# Fitting a nanobody to a Clostridium phage head-tail adapter

How can a binder grip a surface where a few greasy side chains sit among many charged ones? This site on the phage head-tail adapter protein from Clostridium posed that problem, with an acidic helix lying beside an exposed strand. Covering such a surface displaces water, so polar groups that become buried need new partners.

The target sequence: MLSLQKVKTLLQLENEESLNSYIETMIPIIEDFVRDYINLPKDEEIPTGLEMTMCKMIEFNLNDAGTKRRKIKDVDIEFNTDYPSNIYKSLNKYIRLRML

The starting nanobody: EVQLVESGGGLVQAGGSLRLFCAASGFTEVPNIMAWLRQAPGKRREWVAYIFKSGYAAYADSVRDRFTISRDNAKNTVSLQMNSLKPEDTAIYFCAAIVMSPLGDPSRLRVTLHWGQGTQVTVSS

Predicted starting complex, target first:
């Protein structure tokens, strides 16, 4: 599981405690997106090779989310998923073909 | 309207077990993610476990191998089995649900996060 501490370390945000709630919320959201995008089987973990990619996705949405952030109780947020092409190149390496 | 109602909290001795239960109502679609968070006295709220619609579950390191999250998509419920409880597990536990839906623009995603009111868990020595 990608952790708050790991994301903060990899993005050099250790001193940004105001971002903790955002990052913690984004971790499961980004994981769900990536699992769907690469067709990851339901019993498999996200490949370790995608951890930095996921951190960069969180960073991308952080820069965009500052203008679209909503209230704290029931949060309704629009996220931009038009990630830079190098993000999608990294994800594409892990796409699984399904033998159905 | 969306509602999340937690139950199963209480007082338990260290080493004991509790099962938390969350009933979700008012959702028009099965939430992508259901989760348990907790807030201990003097600490910030932290994610304990989350479970995807598929049944894949993830856990914080502090609870791995002691807690088990499960969900029933047909009944729209999520539960947390907590074993080998420690005093540091003392907290208010919150159920959460995340609904992710595409917008008309394929480059945008709508994410709605809902929380319950919480249930107290107290673990004594």
């Amino acid at each position: 599981m990608l952790s708050l501490q790991k994301v903060k370390t990899l993005l050099q945000l250790e001193n940004e405690e105001s971002l903790n709630s955002y990052i913690e919320t984004m971790i499961p959201i980004i994981e769900d997106f990536v699992r769907d995008y690469i067709n990851l089987p339901k019993d498999e973990e996200i490949p370790t090779g995608l951890e930095m990619t996921m951190c960069k996705m969180i960073e991308f949405n952080l820069n965009d989310a500052g203008t679209k952030r909503r209230k704290i109780k029931d949060v309704d947020i629009e996220f931009n998923t038009d990630y830079p092409s190098n993000i999608y190149k990294s994800l594409n390496k892990y796409i699984r073909l399904r033998m159905l | 309207e969306v509602q999340l109602v937690e139950s199963g909290g209480g007082l338990v001795q260290a080493g004991g077990s509790l099962r938390l239960f969350c009933a979700a109502s008012g959702f028009t679609e099965v939430p992508n993610i259901m989760a348990w968070l907790r807030q201990a006295p003097g600490k910030r709220r932290e994610w304990v476990a989350y479970i995807f619609k598929s049944g894949y579950a993830a856990y914080a390191d502090s609870v791995r191998d002691r807690f088990t999250i499960s969900r029933d998509n047909a009944k729209n419920t999520v539960s947390l089995q907590m074993n080998s409880l420690k005093p540091e597990d003392t907290a208010i536990y919150f159920c959460a649900a995340i609904v992710m839906s595409p917008l008309g623009d394929p480059s945008r995603l709508r994410v709605t996060l809902h929380w319950g009111q919480g249930t107290q868990v107290t673990v004594s020595s």

All structures and binding outcomes here were computed, not measured. Numbering runs sequentially along each chain and follows no antibody scheme.

In the starting model, the nanobody's CDR1, CDR2 and nearby framework covered the target helix around Pro28. CDR3 reached target Ile29 and paired backbone to backbone with the target from Val75 to Thr81. Each variant was made from the working design, the best so far, and compared with it.

## 1. Y56D/L103Y

Predicted binding was weaker with Y56D/L103Y. In CDR2, Tyr56 had rested against target Arg35 and the acidic stretch from Asp43 to Glu45. Aspartate formed a salt bridge to Arg35 but brought its negative charge close to Asp43. Repulsion and the missing ring may have outweighed the gains, which included a hydrogen bond from CDR3's Tyr103 to target Glu78.

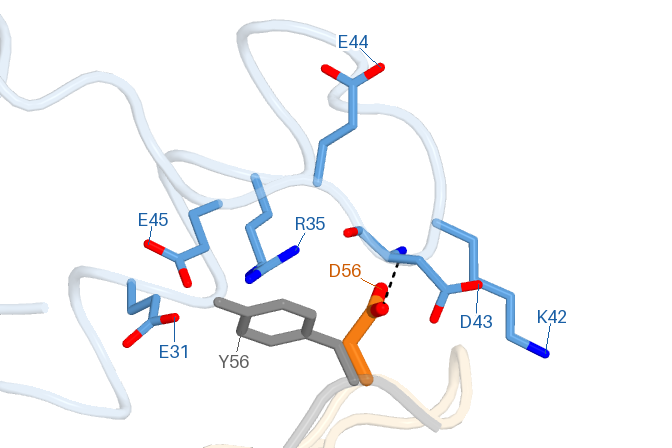
Y56D, with the old side chain in gray, the new in orange, and target residues including Arg35 and Asp43 in blue. These views use one predicted model apiece and draw its polar contacts as dashes; the discussion ignores those that don't recur across predictions.

## 2. Y50F/R110I

Y50F/R110I was expected to reduce affinity. Phe50 in CDR2 still touched target Met1 and Pro28 but lacked the hydroxyl that had bonded to Glu31. In CDR3, Ile110 replaced a salt bridge to target Asp76 with simple contact against Asp76 and Glu78. Each substitution deprived a carboxylate of a partner, so either could have been responsible.

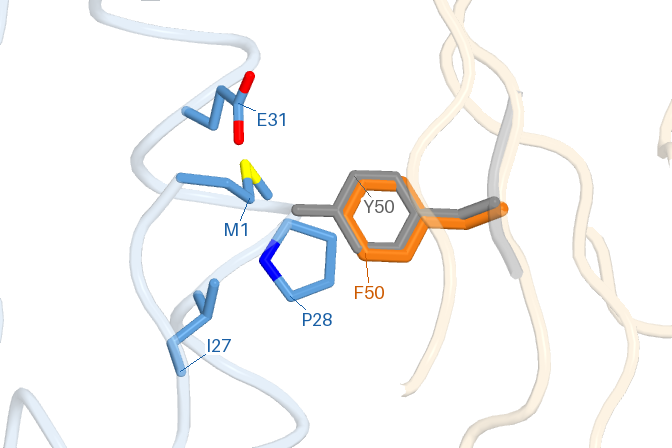
Y50F beside target Met1, Pro28 and Glu31.

## 3. N32H/L109I

The N32H/L109I pair was predicted to be neutral and was not kept. Histidine in CDR1, like asparagine, only grazed target Asp32. Ile109 in CDR3 preserved the backbone hydrogen bond to target Phe79 and added contact with Phe79 and Thr81, to no evident advantage.

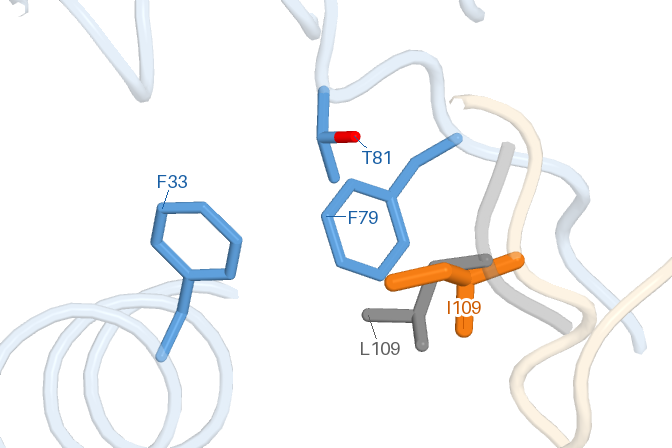
L109I with target Phe33, Phe79 and Thr81.

## 4. S54N/L113A

S54N/L113A weakened predicted binding. Asn54 in CDR2 made fuller contact with target Lys42, and Ala113 in CDR3 kept the backbone bond to target Val75, so the local contacts offered little explanation. Elsewhere, binder Trp47 lost touch with target Thr25, as did binder Tyr56 with target Asp43.

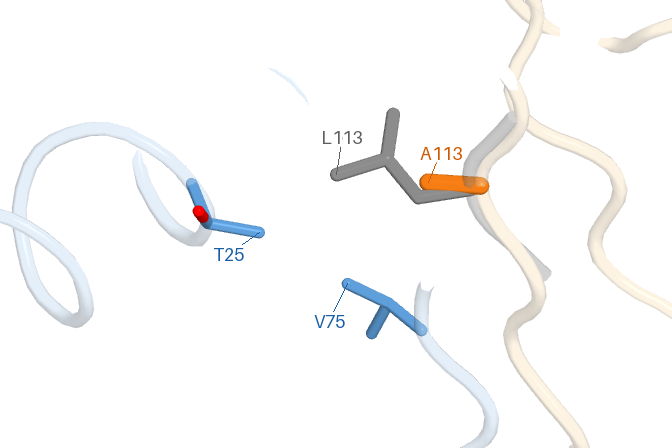
L113A near target Thr25 and Val75.

## 5. I33D/Y56T

I33D/Y56T was predicted to be strongly deleterious, and the complex could not be modelled reliably. Ile33 in CDR1 had lain against target Pro28 and Asp32, so aspartate there would plausibly set one acid against another. Threonine also removed the binder ring that had covered target Arg35.

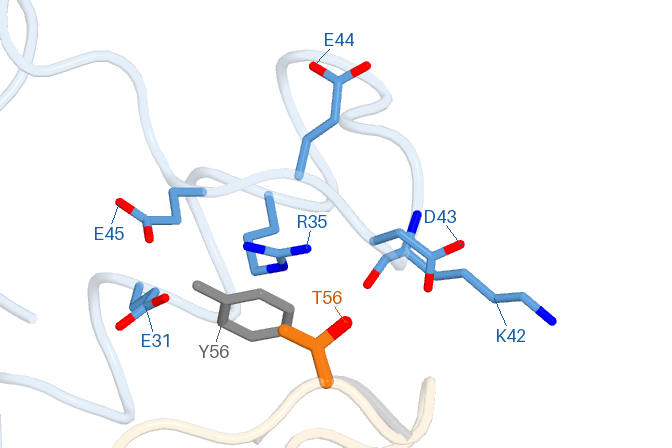
Y56T overlaid on the earlier design's pose, near target Arg35 and Lys42 to Glu45.

## 6. Y50M/V111K

Predicted binding was far weaker for Y50M/V111K, and no dependable binding arrangement emerged. Val111 in CDR3 had nestled against target Ile29 and Phe79, a nonpolar spot probably ill suited to a charged lysine. Methionine at binder position 50 also lacked tyrosine's ring and its hydroxyl for target Glu31.

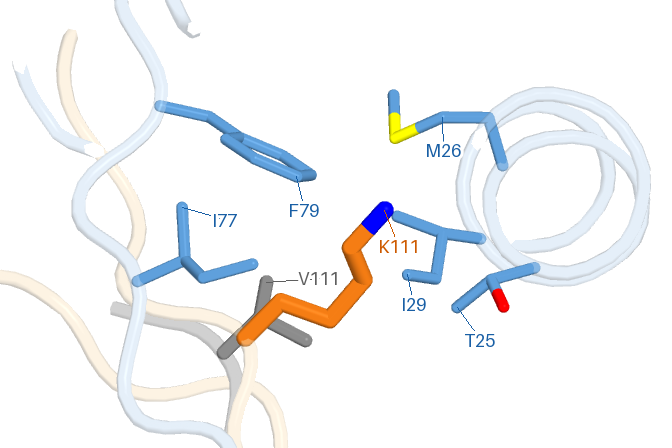
V111K placed on the earlier design's pose, among target Ile29, Ile77 and Phe79.

## 7. I98Y/V111W

With I98Y/V111W, affinity was expected to fall. Both CDR3 positions had touched target Ile29, but the nanobody now docked differently. Its Tyr98 met target Leu97 and Arg98, while its Trp111 met target Asp36, Tyr37 and Asn39. The larger rings may not have fitted the original interface.

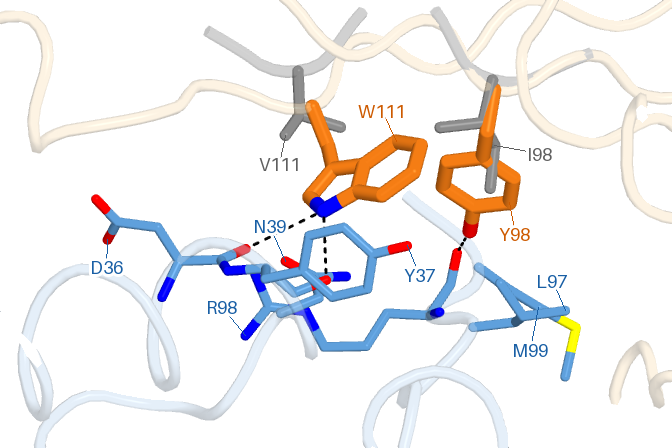
V111W and I98Y, with the old binder laid onto the new pose, near target Asp36, Tyr37, Leu97 and Arg98.

## 8. Y50G/M100V

Y50G/M100V was expected to reduce affinity sharply, and the nanobody's placement became uncertain. Glycine removed the whole side chain that had engaged target Met1, Pro28 and Glu31. Valine shortened the CDR3 residue that had reached target Ile29 and Asp32. Together they probably left too little contact with the helix.

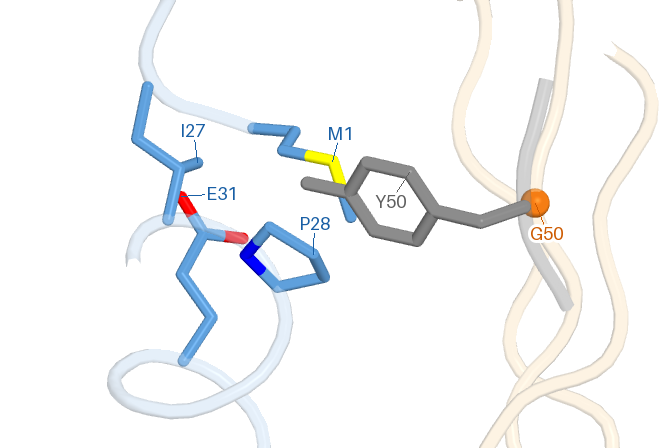
Y50G with target Met1, Ile27, Pro28 and Glu31.

## 9. N32Q/L109E

Modelled binding was much weaker after N32Q/L109E, with no trustworthy structure to inspect. Binder position 32 had made little contact, whereas position 109 had paired with target Phe79. A new charge beside that aromatic ring, on an already acidic target, seemed the likelier cause, though it was not tested alone.

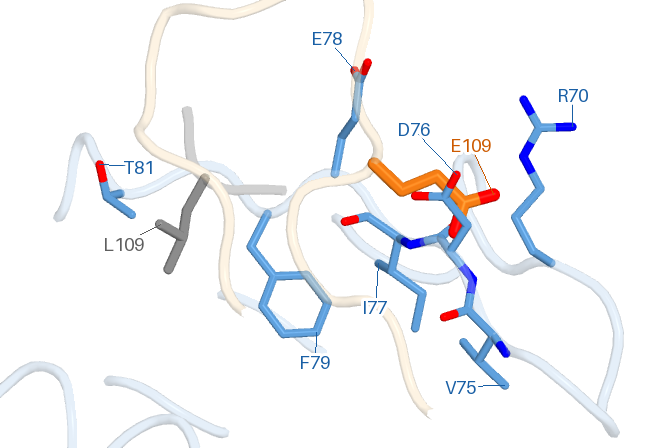
L109E superimposed on the earlier design's pose, near target Glu78, Phe79 and Thr81.

## 10. M100L/L109Y

Predicted binding was stronger with M100L/L109Y, which became the working design. Where binder Met100 had touched target Ile29 and Asp32, leucine touched Ile29 and Phe79. Binder Tyr109 kept its backbone bond to Phe79 and also leaned against that residue.

The pair may have enclosed the hydrophobic patch between helix and strand more snugly. Other binder residues adjusted too: Ile33 reached target Ile29 and Arg108 formed a salt bridge to target Asp64, although Trp47 lost some helix contact.

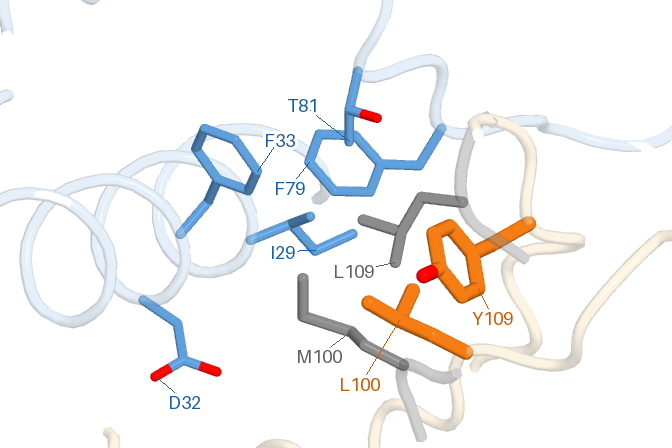
L109Y and M100L around target Ile29, Phe33 and Phe79.

## 11. F52H/L113S

F52H/L113S was predicted to be deleterious. Phe52 in CDR2 had spanned target Pro28, Glu31, Asp32 and Arg35, whereas histidine engaged only Asp32, with a hydrogen bond. Binder Ser113 gained hydrogen bonds to target Thr25 and Val75, while framework Arg44 lost its salt bridge to target Glu24. The new polar contacts apparently did not repay these losses.

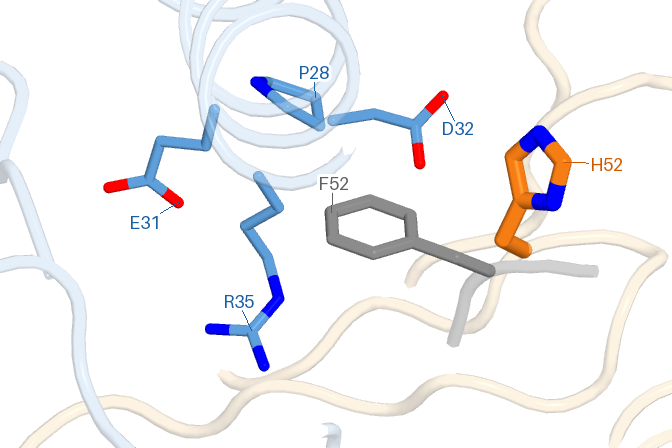
F52H against target Pro28, Glu31, Asp32 and Arg35.

## 12. S107H/Y109L

S107H/Y109L lowered expected affinity. In CDR3, His107 retained the backbone bonds to target Thr81 but lost serine's hydrogen bond to Asn80. Binder Leu109 still touched target Phe79, yet binder Ile33 and Leu100 both slipped off target Ile29, suggesting a looser fit over the helix.

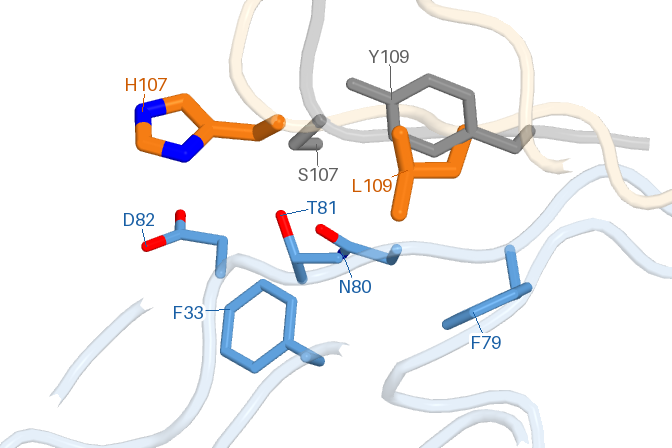
S107H and Y109L alongside target Phe79, Asn80, Thr81 and Asp82.

## 13. S54N/D105N

S54N/D105N was expected to enhance affinity, and both substitutions joined the working design. The contacts did little to explain why. Binder Asn54 only brushed target Lys42, and CDR3 position 105 had no lasting contact before or after, though binder Trp47 regained target Pro28. Removing a negative charge may have eased long-range repulsion from the acidic target.

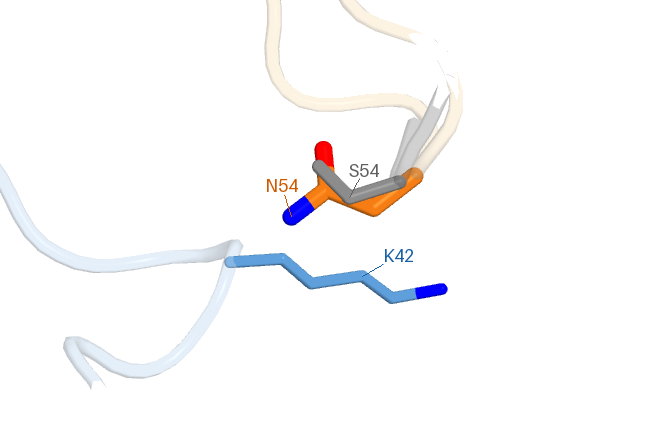
S54N near target Lys42.

## 14. N32K/Y56Q

For N32K/Y56Q, predicted binding was weaker. Binder Lys32 gained a salt bridge to target Asp32. Binder Gln56 stayed against target Arg35 and Lys42 and added a hydrogen bond to the latter's backbone. These gains did not account for the result, but exposed polar bonds often earn little, and the tyrosine may have been worth more.

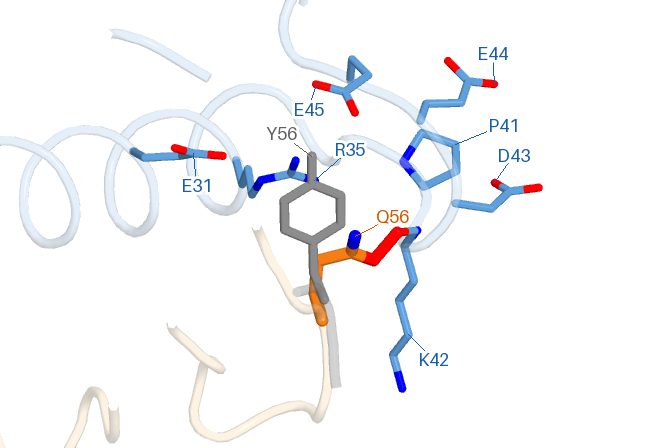
Y56Q with target residues including Arg35 and Lys42.

## 15. N54S/Y109L

N54S/Y109L, which restored two starting residues, was predicted to be highly deleterious. Binder Ser54 remained at the fringe of target Lys42, and binder Leu109 touched target Phe79 and Thr81, but binder Leu100 lost Phe79. Tyrosine at 109 may have helped seat Leu100, which also lost a contact in variant 12. Still, the visible changes were modest for so large a drop.

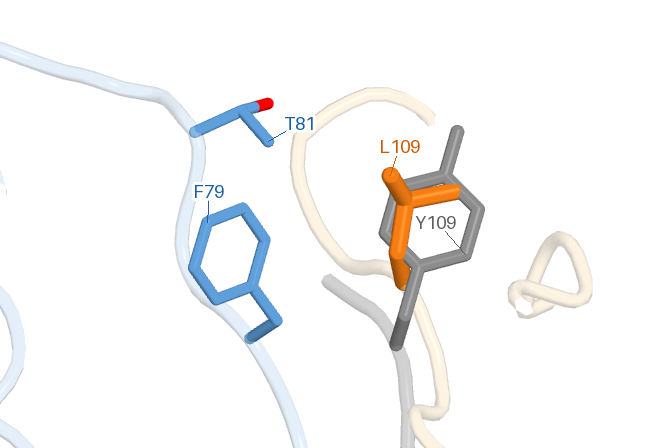
Y109L beside target Phe79 and Thr81.

## 16. Y56F/S107G

Y56F/S107G gave weaker predicted binding. Binder Phe56 kept the contacts with target Arg35 and Lys42, while binder Gly107 kept the backbone bonds to target Thr81 but no longer touched Asp82. Glycine may have loosened CDR3, although the loss of tyrosine's hydroxyl could also have mattered.

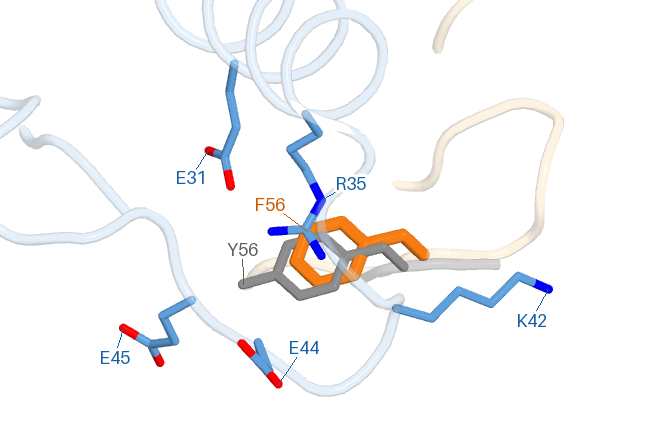
Y56F near target Arg35, Lys42, Glu44 and Glu45.

## What this target wants from a binder

The best design overall was variant 13, carrying S54N/M100L/D105N/L109Y. Its predicted binding was far stronger than the starting nanobody's, and its interface was modelled with confidence.

The final sequence: EVQLVESGGGLVQAGGSLRLFCAASGFTEVPNIMAWLRQAPGKRREWVAYIFKNGYAAYADSVRDRFTISRDNAKNTVSLQMNSLKPEDTAIYFCAAIVLSPLGNPSRYRVTLHWGQGTQVTVSS

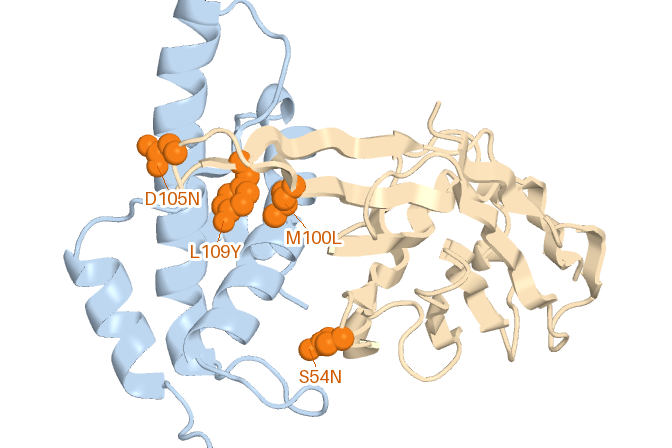
The final complex, with the target in pale blue, the binder in pale orange and the side chains that differ from the start as orange spheres.

The predictions favored a close, uncharged cover over target Ile29 and Phe79, supplied by binder Ile33, Ile98, Leu100, Tyr109 and Val111. They also favored aromatic rings in CDR2: Tyr50 on target Pro28 with its hydroxyl reaching Glu31, Phe52 across the helix, and Tyr56 against target Arg35 and Lys42.

Binder Ser107, Tyr109 and Val111 held the target strand through backbone hydrogen bonds. Around this core, binder Arg44 paired with target Glu24, and binder Arg108 with target Asp64 and Glu78. Neutral asparagines were favored together at the peripheral binder positions 54 and 105.

Because substitutions came in pairs, advice on single positions remains an inference. On the binder, the predictions argued against charges at 33, 109 and 111, an acid at 56, bulky rings at 98 and 111 together, and giving up the CDR2 aromatics. Extra hydrogen bonds and salt bridges were a poor trade when they came at the cost of that nonpolar fit.